The starting design was a 125-residue nanobody modelled against the AbiEi antitoxin, a transcriptional regulator, which it met mainly through CDR2 and CDR3. All structures and binding effects described here were computed, not measured, and may be mistaken.

Target sequence: MKLNKNEEWIISYLKGKDYVSPSVIGKTHSQAFGFSETHHSSWASPICLRLVKKGLLLRNDKGHYKLNEI

Starting design: QVQLVESGGGSVQAGGSLRLSCAASGRTSSLVVMAWFRQAPGKERENVAVIHLEYGITYYAESVKGRFTISRDNAKNTVYLQMNSLKPEDTAVYYCAAAGESKGPVSRPEQYDYWGQGTQVTVSS

Computed backbone of the complex, before any changes:
Amino acid sequence: MKLNKNEEWIISYLKGKDYVSPSVIGKTHSQAFGFSETHHSSWASPICLRLVKKGLLLRNDKGHYKLNEI
Amino acid sequence: QVQLVESGGGSVQAGGSLRLSCAASGRTSSLVVMAWFRQAPGKERENVAVIHLEYGITYYAESVKGRFTISRDNAKNTVYLQMNSLKPEDTAVYYCAAAGESKGPVSRPEQYDYWGQGTQVTVSS
Repeated sequence: MKLNKNEEWIISYLKGKDYVSPSVIGKTHSQAFGFSETHHSSWASPICLRLVKKGLLLRNDKGHYKLNEI
Repeated sequence: QVQLVESGGGSVQAGGSLRLSCAASGRTSSLVVMAWFRQAPGKERENVAVIHLEYGITYYAESVKGRFTISRDNAKNTVYLQMNSLKPEDTAVYYCAAAGESKGPVSRPEQYDYWGQGTQVTVSS
């Protein structure tokens, strides 16, 4: 397994959810780990796009993400 | 191009187990995802299990969670479906499928470039 910790967290977070915006993903991550960052989408989007390229996420036309699960 | 050959199907009593194998040959290094589908008589083909080959991440249809396990060997050209606690409703032709690049939902048959011929699994009560 070659996923990094941030990728693993995002996959775990998205399990069973409908499409989620990168802002919500980043905000939830910051709250879970006690970070005070305010650019939540800038943290999440590059990671999520890599996961889409790896086939692990789907991206809709609004730039929201969902786990590519059954 | 890739060829897929399933084996391990057969008849078994309810509560029994079977292990399916899917041997891939050809340009297998280009594969990123493999899956098992099944089709019962009169029904549409449905996704049973998926494995992302590089990362080993697996997904299962709700009807088989806890009973079926998809896996691969370390030589990486064979994918397995271990089927435990089999039920009559598991009776179907099981197909192995593979894709060289993920372009959309892994649950959809259209996302898979290569298919095996299928292997029959029959579960009697």

Numbering runs sequentially along each chain, without an antibody scheme. The binder's His52, Tyr55 and Ile57 gathered around target Leu56, while its Val50, Tyr59 and framework Asn47 met the target's C-terminal end. From CDR3, Gly104 and Val106 made backbone hydrogen bonds to target Asn68, and Pro105 rested on target Leu58. Each mutant was built from and compared with the baseline, the best design so far.

## Tyr55 to Met, Ser102 to Asp

Binder Tyr55 had lain against target Leu3, Lys54 and Leu56, while Ser102 grazed target Gly55 and Asn68. With both mutations, predicted binding was sharply down. No reliable pose emerged, and neither mutation could be blamed individually.

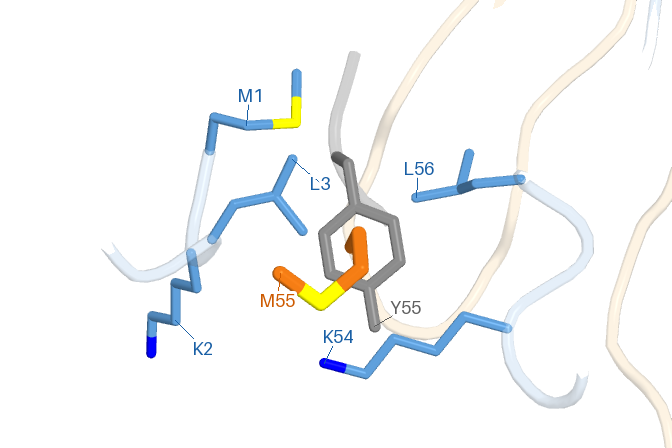
Tyr55 to Met near target Leu3, Lys54 and Leu56, with the old side chain gray, the new one orange and target residues blue. Throughout, dashed lines are the polar contacts of just the one model drawn; some don't hold up in repeat predictions, and the text doesn't count them.

## Lys103 to Ser, Gly104 to Ala

Binder Lys103 had no persistent partner, whereas Gly104 hydrogen-bonded to target Asn68. For binding, the pair was predicted to be harmful. The new contacts were uncertain, but alanine may have restricted a backbone conformation open to glycine.

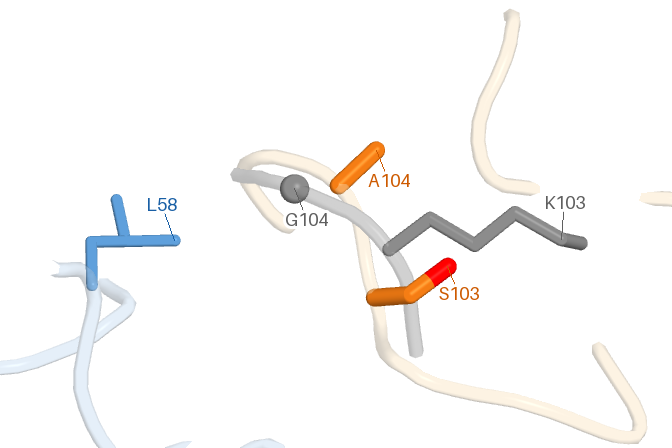
Lys103 to Ser and Gly104 to Ala near target Leu58.

## Pro105 to Met

The binder's proline had rested on Leu58, in a target strand. The computed change in binding with methionine was a decrease. The mutant could not be placed reliably; perhaps a long, flexible side chain suited this site less than a compact ring.

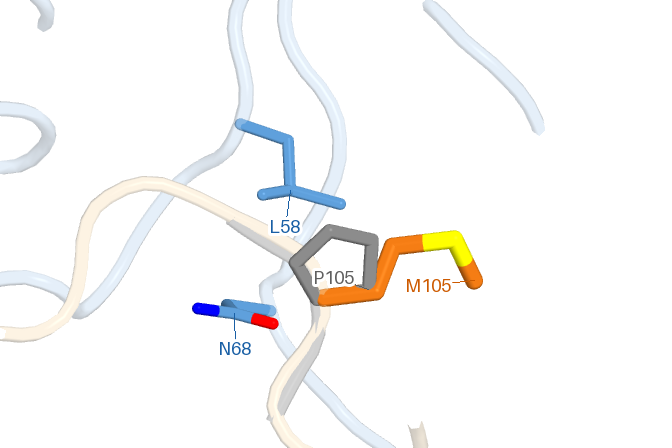
Pro105 to Met beside target Leu58 and Asn68.

## Val106 to Glu

Binder Val106 had both touched and hydrogen-bonded to target Asn68. Our calculations indicated that glutamate strongly disfavored complex formation. Its contacts were unresolved, although partly burying a charge beside that hydrogen bond would plausibly be costly.

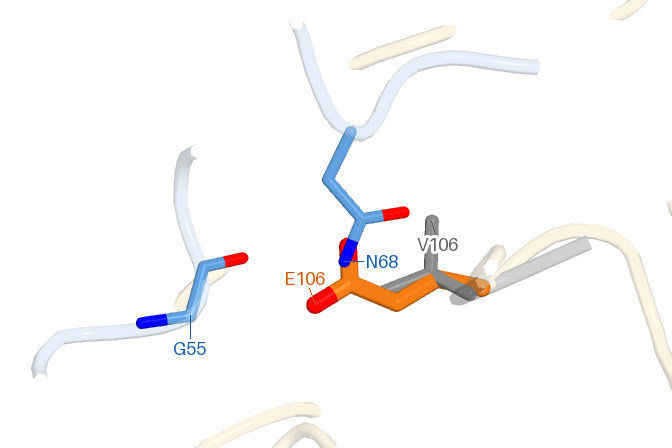
Val106 to Glu, overlaid on the baseline pose, with target Gly55 and Asn68.

## Pro105 to Lys, Val106 to Leu

These CDR3 neighbors had contacted target Leu58 and Asn68, respectively. Mutating both was predicted to disfavor binding. No dependable pose was found, but two longer side chains may have crowded the loop.

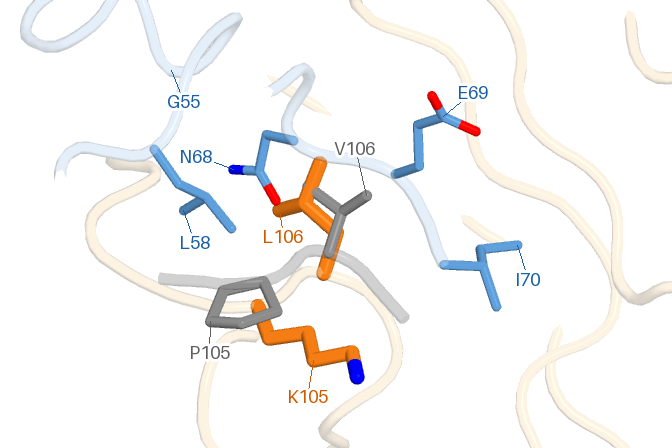
Pro105 to Lys and Val106 to Leu near target Leu58 and Asn68.

## Pro105 to Ile

Isoleucine replaced the binder's proline against target Leu58. Predicted binding was down. The geometry was uncertain, but the result suggested, as methionine had, that extra hydrophobic bulk was no substitute for the ring.

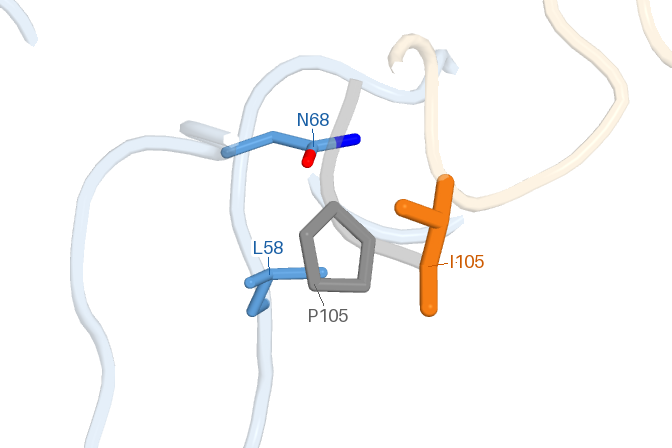
Pro105 to Ile beside target Leu58 and Asn68.

## Tyr55 to Leu

The binder's tyrosine had spanned target Leu3 and Leu56, in loops, and Lys54, in a helix. Leucine was computed to harm binding. Its placement was unclear, but a smaller aliphatic group probably could not cover the same surface.

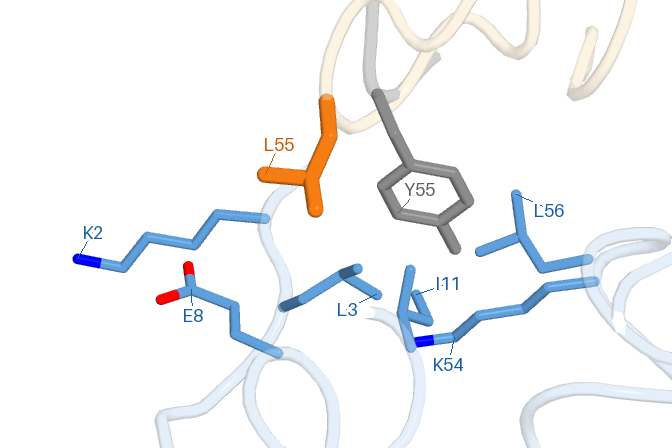
Tyr55 to Leu among target Leu3, Ile11, Lys54 and Leu56.

## Gly104 to Leu

Binder Gly104 had engaged target Asn68 through its backbone. The modelled effect of leucine was a large decrease in binding. No trustworthy pose resulted; a bulky side chain may have prevented the close approach that the hydrogen bond required.

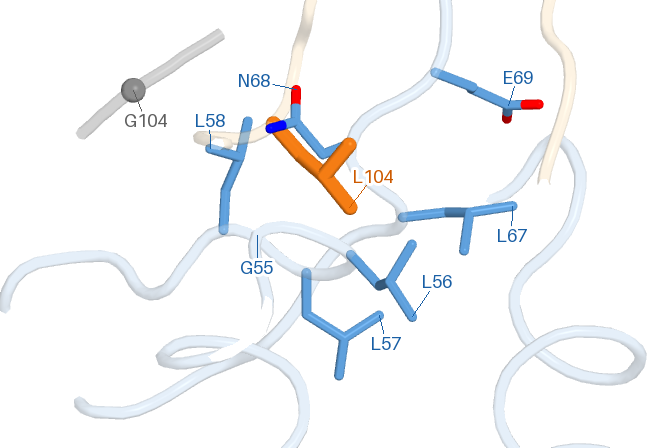
Gly104 to Leu, overlaid on the baseline pose, near target Leu58, Leu67 and Asn68.

## Val50 to Leu, His52 to Gly

In CDR2, Val50 had touched target Ile70, and His52 target Leu56. The calculations indicated that this pair strongly disfavored complex formation. Contacts could not be assigned, leaving both loss of the ring and crowding by leucine as possible causes.

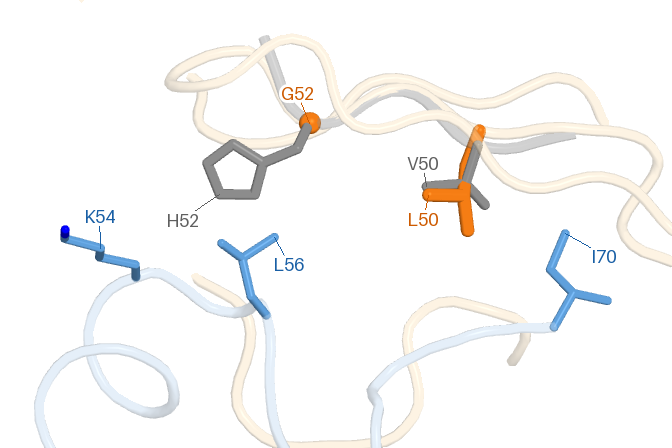
Val50 to Leu and His52 to Gly, overlaid on the baseline pose, with target Leu56 and Ile70.

## Pro105 to Gly

This mutation removed the binder ring that had met target Leu58. It was predicted to disfavor binding strongly. The complex was poorly defined, and glycine may have left CDR3 too flexible.

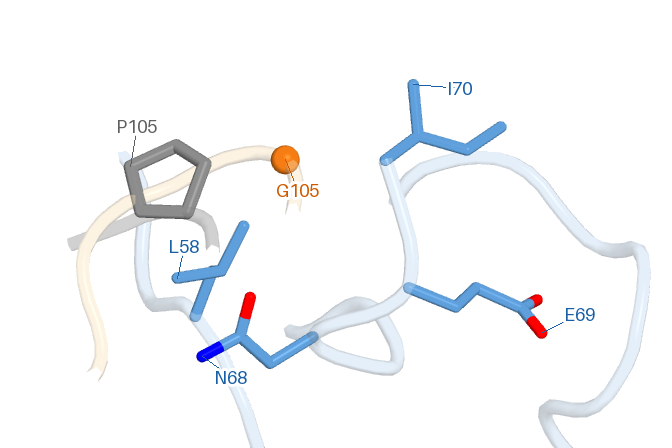
Pro105 to Gly near target Leu58 and Asn68.

## Tyr55 to Asn, Ser102 to Leu

Binder Tyr55 had covered target Leu3, Lys54 and Leu56, while Ser102 only brushed target Gly55 and Asn68. Predicted binding was down for the pair, with no settled pose. Loss of the aromatic ring offered an explanation consistent with the other Tyr55 mutants.

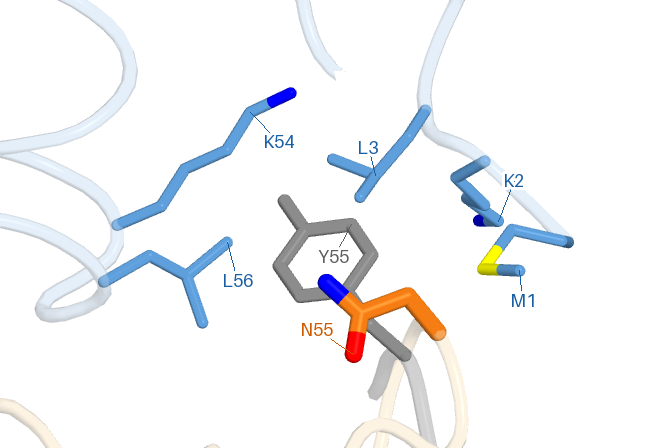
Tyr55 to Asn near target Leu3, Lys54 and Leu56.

## His52 to Gln, Gly104 to Leu

Binder His52 had leaned on target Leu56, and Gly104 had bonded to target Asn68. The combination was predicted to be very harmful to binding. Its structure was uncertain, but Leu104 alone had fared similarly, so glutamine's effect remained unknown.

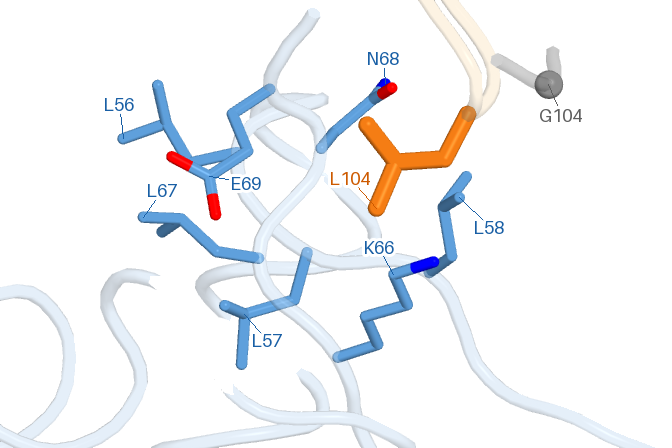
Gly104 to Leu, overlaid on the baseline pose, near target Leu56, Leu58 and Asn68.

## Glu54 to Val, Gly104 to Phe

Binder Glu54 had lacked a stable contact, unlike Gly104 with its bond to target Asn68. The computed change in binding was a steep decrease. Although no reliable arrangement emerged, the result again suggested little room at binder position 104.

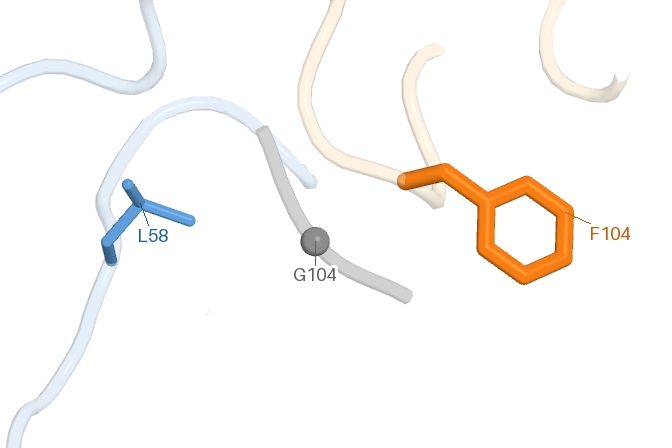
Gly104 to Phe beside target Leu58.

## His52 to Leu, Val106 to Leu

These binder residues had met target Leu56 and Asn68, respectively. Our calculations indicated that the two leucines strongly disfavored association. Without a dependable pose, contacts could not explain the loss.

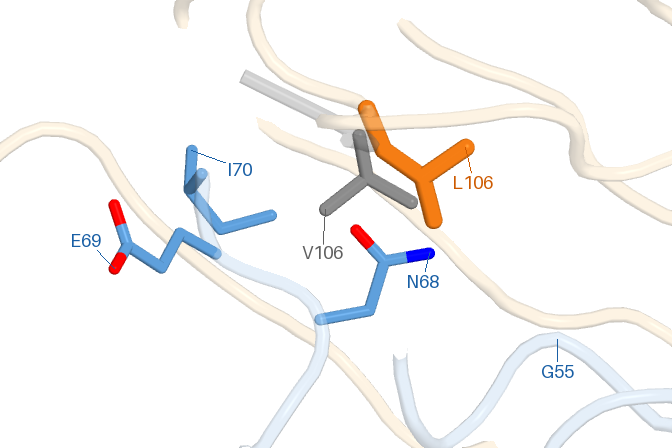
Val106 to Leu near target Gly55 and Asn68.

## Tyr59 to Lys, Val106 to Gln

Binder Tyr59 had stretched along target Leu67, Asn68, Glu69 and Ile70, with Val106 also against target Asn68. Together the mutations were predicted to disfavor binding heavily. The new contacts were undetermined, but flexible polar chains probably covered this segment poorly. The starting design remained the baseline.

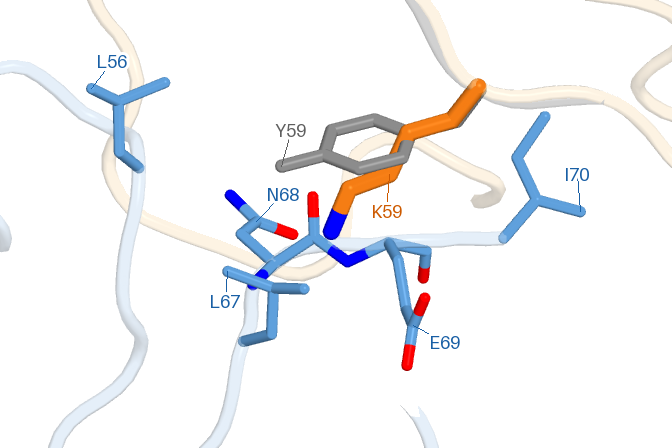
Tyr59 to Lys, overlaid on the baseline pose, along target Leu67 to Ile70.

## His52 to Phe

The binder's histidine had contacted target Leu56. With phenylalanine, predicted binding was sharply up, and this mutant became the baseline. Phe52 retained target Leu56 and reached target Gly55 and Asn68, while binder Ser102 gained a hydrogen bond to that asparagine. The larger, nonpolar ring probably filled the space more completely and may have steadied CDR3.

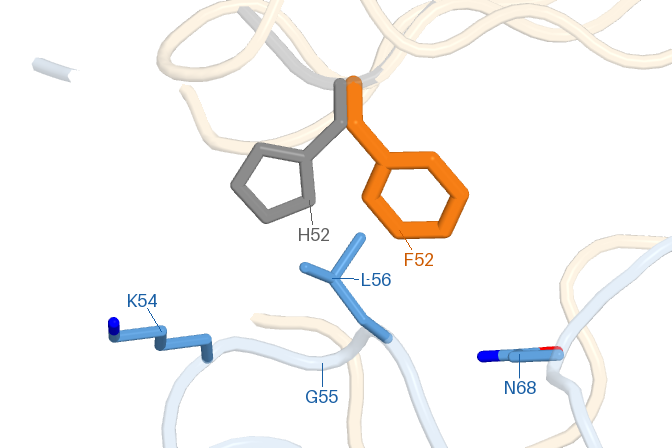
His52 to Phe against target Gly55, Leu56 and Asn68.

## Ser102 to Leu, Pro105 to Ser

In the baseline, Ser102 hydrogen-bonded to target Asn68 and Pro105 lay on target Leu58. The pair was predicted to benefit binding, and both mutations were carried forward. Leu102 exchanged the hydrogen bond for packing against target Gly55, which binder Phe52 relinquished, while Ser105 only skimmed target Leu58 and Asn68. Nonpolar coverage of the glycine may have outweighed the losses, although neither mutation was tested alone.

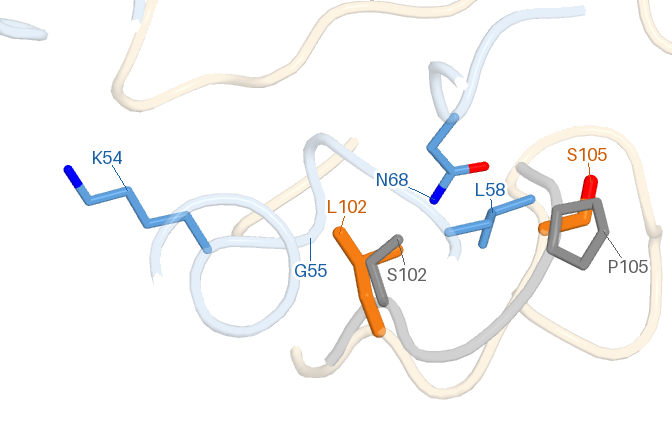
Ser102 to Leu and Pro105 to Ser near target Gly55, Leu58 and Asn68.

## Val32 to Arg, Leu102 to Ile

Val32, in CDR1, had made no lasting target contact, while binder Leu102 lay against target Gly55. The computed change in binding was an increase, and both mutations were retained. Ile102 kept the same partner, and Arg32 found no consistent one, so the contacts did not explain the gain.

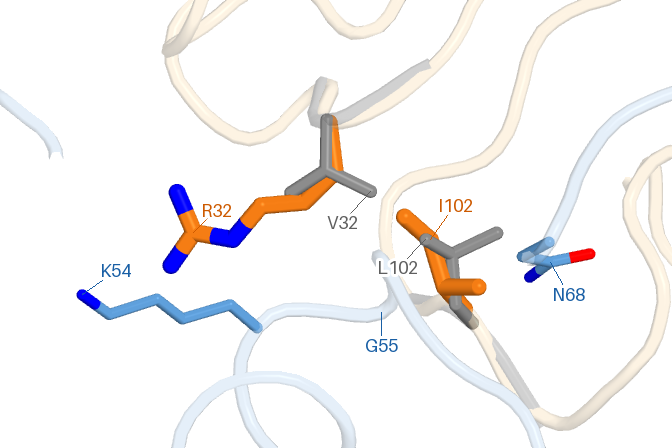
Val32 to Arg and Leu102 to Ile, with target Lys54, Gly55 and Asn68.

## The resulting interface

The best design carried Val32 to Arg, His52 to Phe, Ser102 to Ile and Pro105 to Ser. Its predicted binding ranked far above that of the start, and its interface was modelled with confidence.

Final design: QVQLVESGGGSVQAGGSLRLSCAASGRTSSLRVMAWFRQAPGKERENVAVIFLEYGITYYAESVKGRFTISRDNAKNTVYLQMNSLKPEDTAVYYCAAAGEIKGSVSRPEQYDYWGQGTQVTVSS

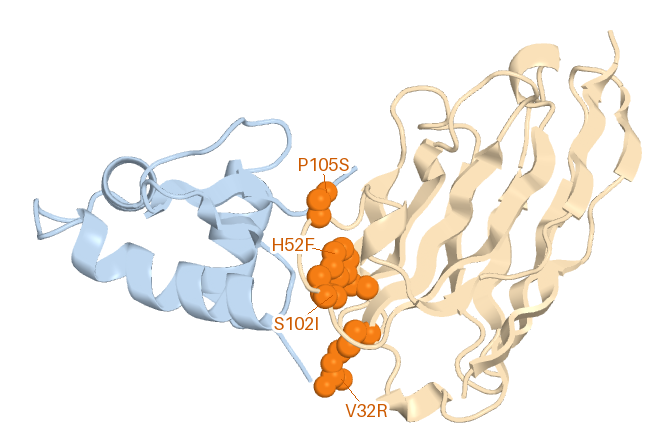
The final complex, with the target pale blue, the binder pale orange and side chains differing from the start as orange spheres.

The predictions favored an aromatic, largely nonpolar CDR2 surface. Binder Phe52, the only individually isolated gain, joined Tyr55 and Ile57 around target Leu56, while Tyr59 followed target Leu67 to Glu69. At the edges, binder Glu54 and Tyr55 met target Met1, and binder Asn47, Val50 and Ser107 met target Ile70.

In CDR3, they favored Gly104 and Val106 for backbone hydrogen bonding to target Asn68 and, alongside Phe52 and the accompanying mutations, a branched hydrophobic residue at 102 over target Gly55. Binder position 105 suited a compact side chain, either proline or, in that later setting, serine. The predictions argued against adding a side chain at binder position 104, placing glycine or bulky residues at 105, or lengthening or charging Val106. They also argued against removing the binder's rings at 52, 55 and 59, although for 52 and 59 that evidence came only from double mutants.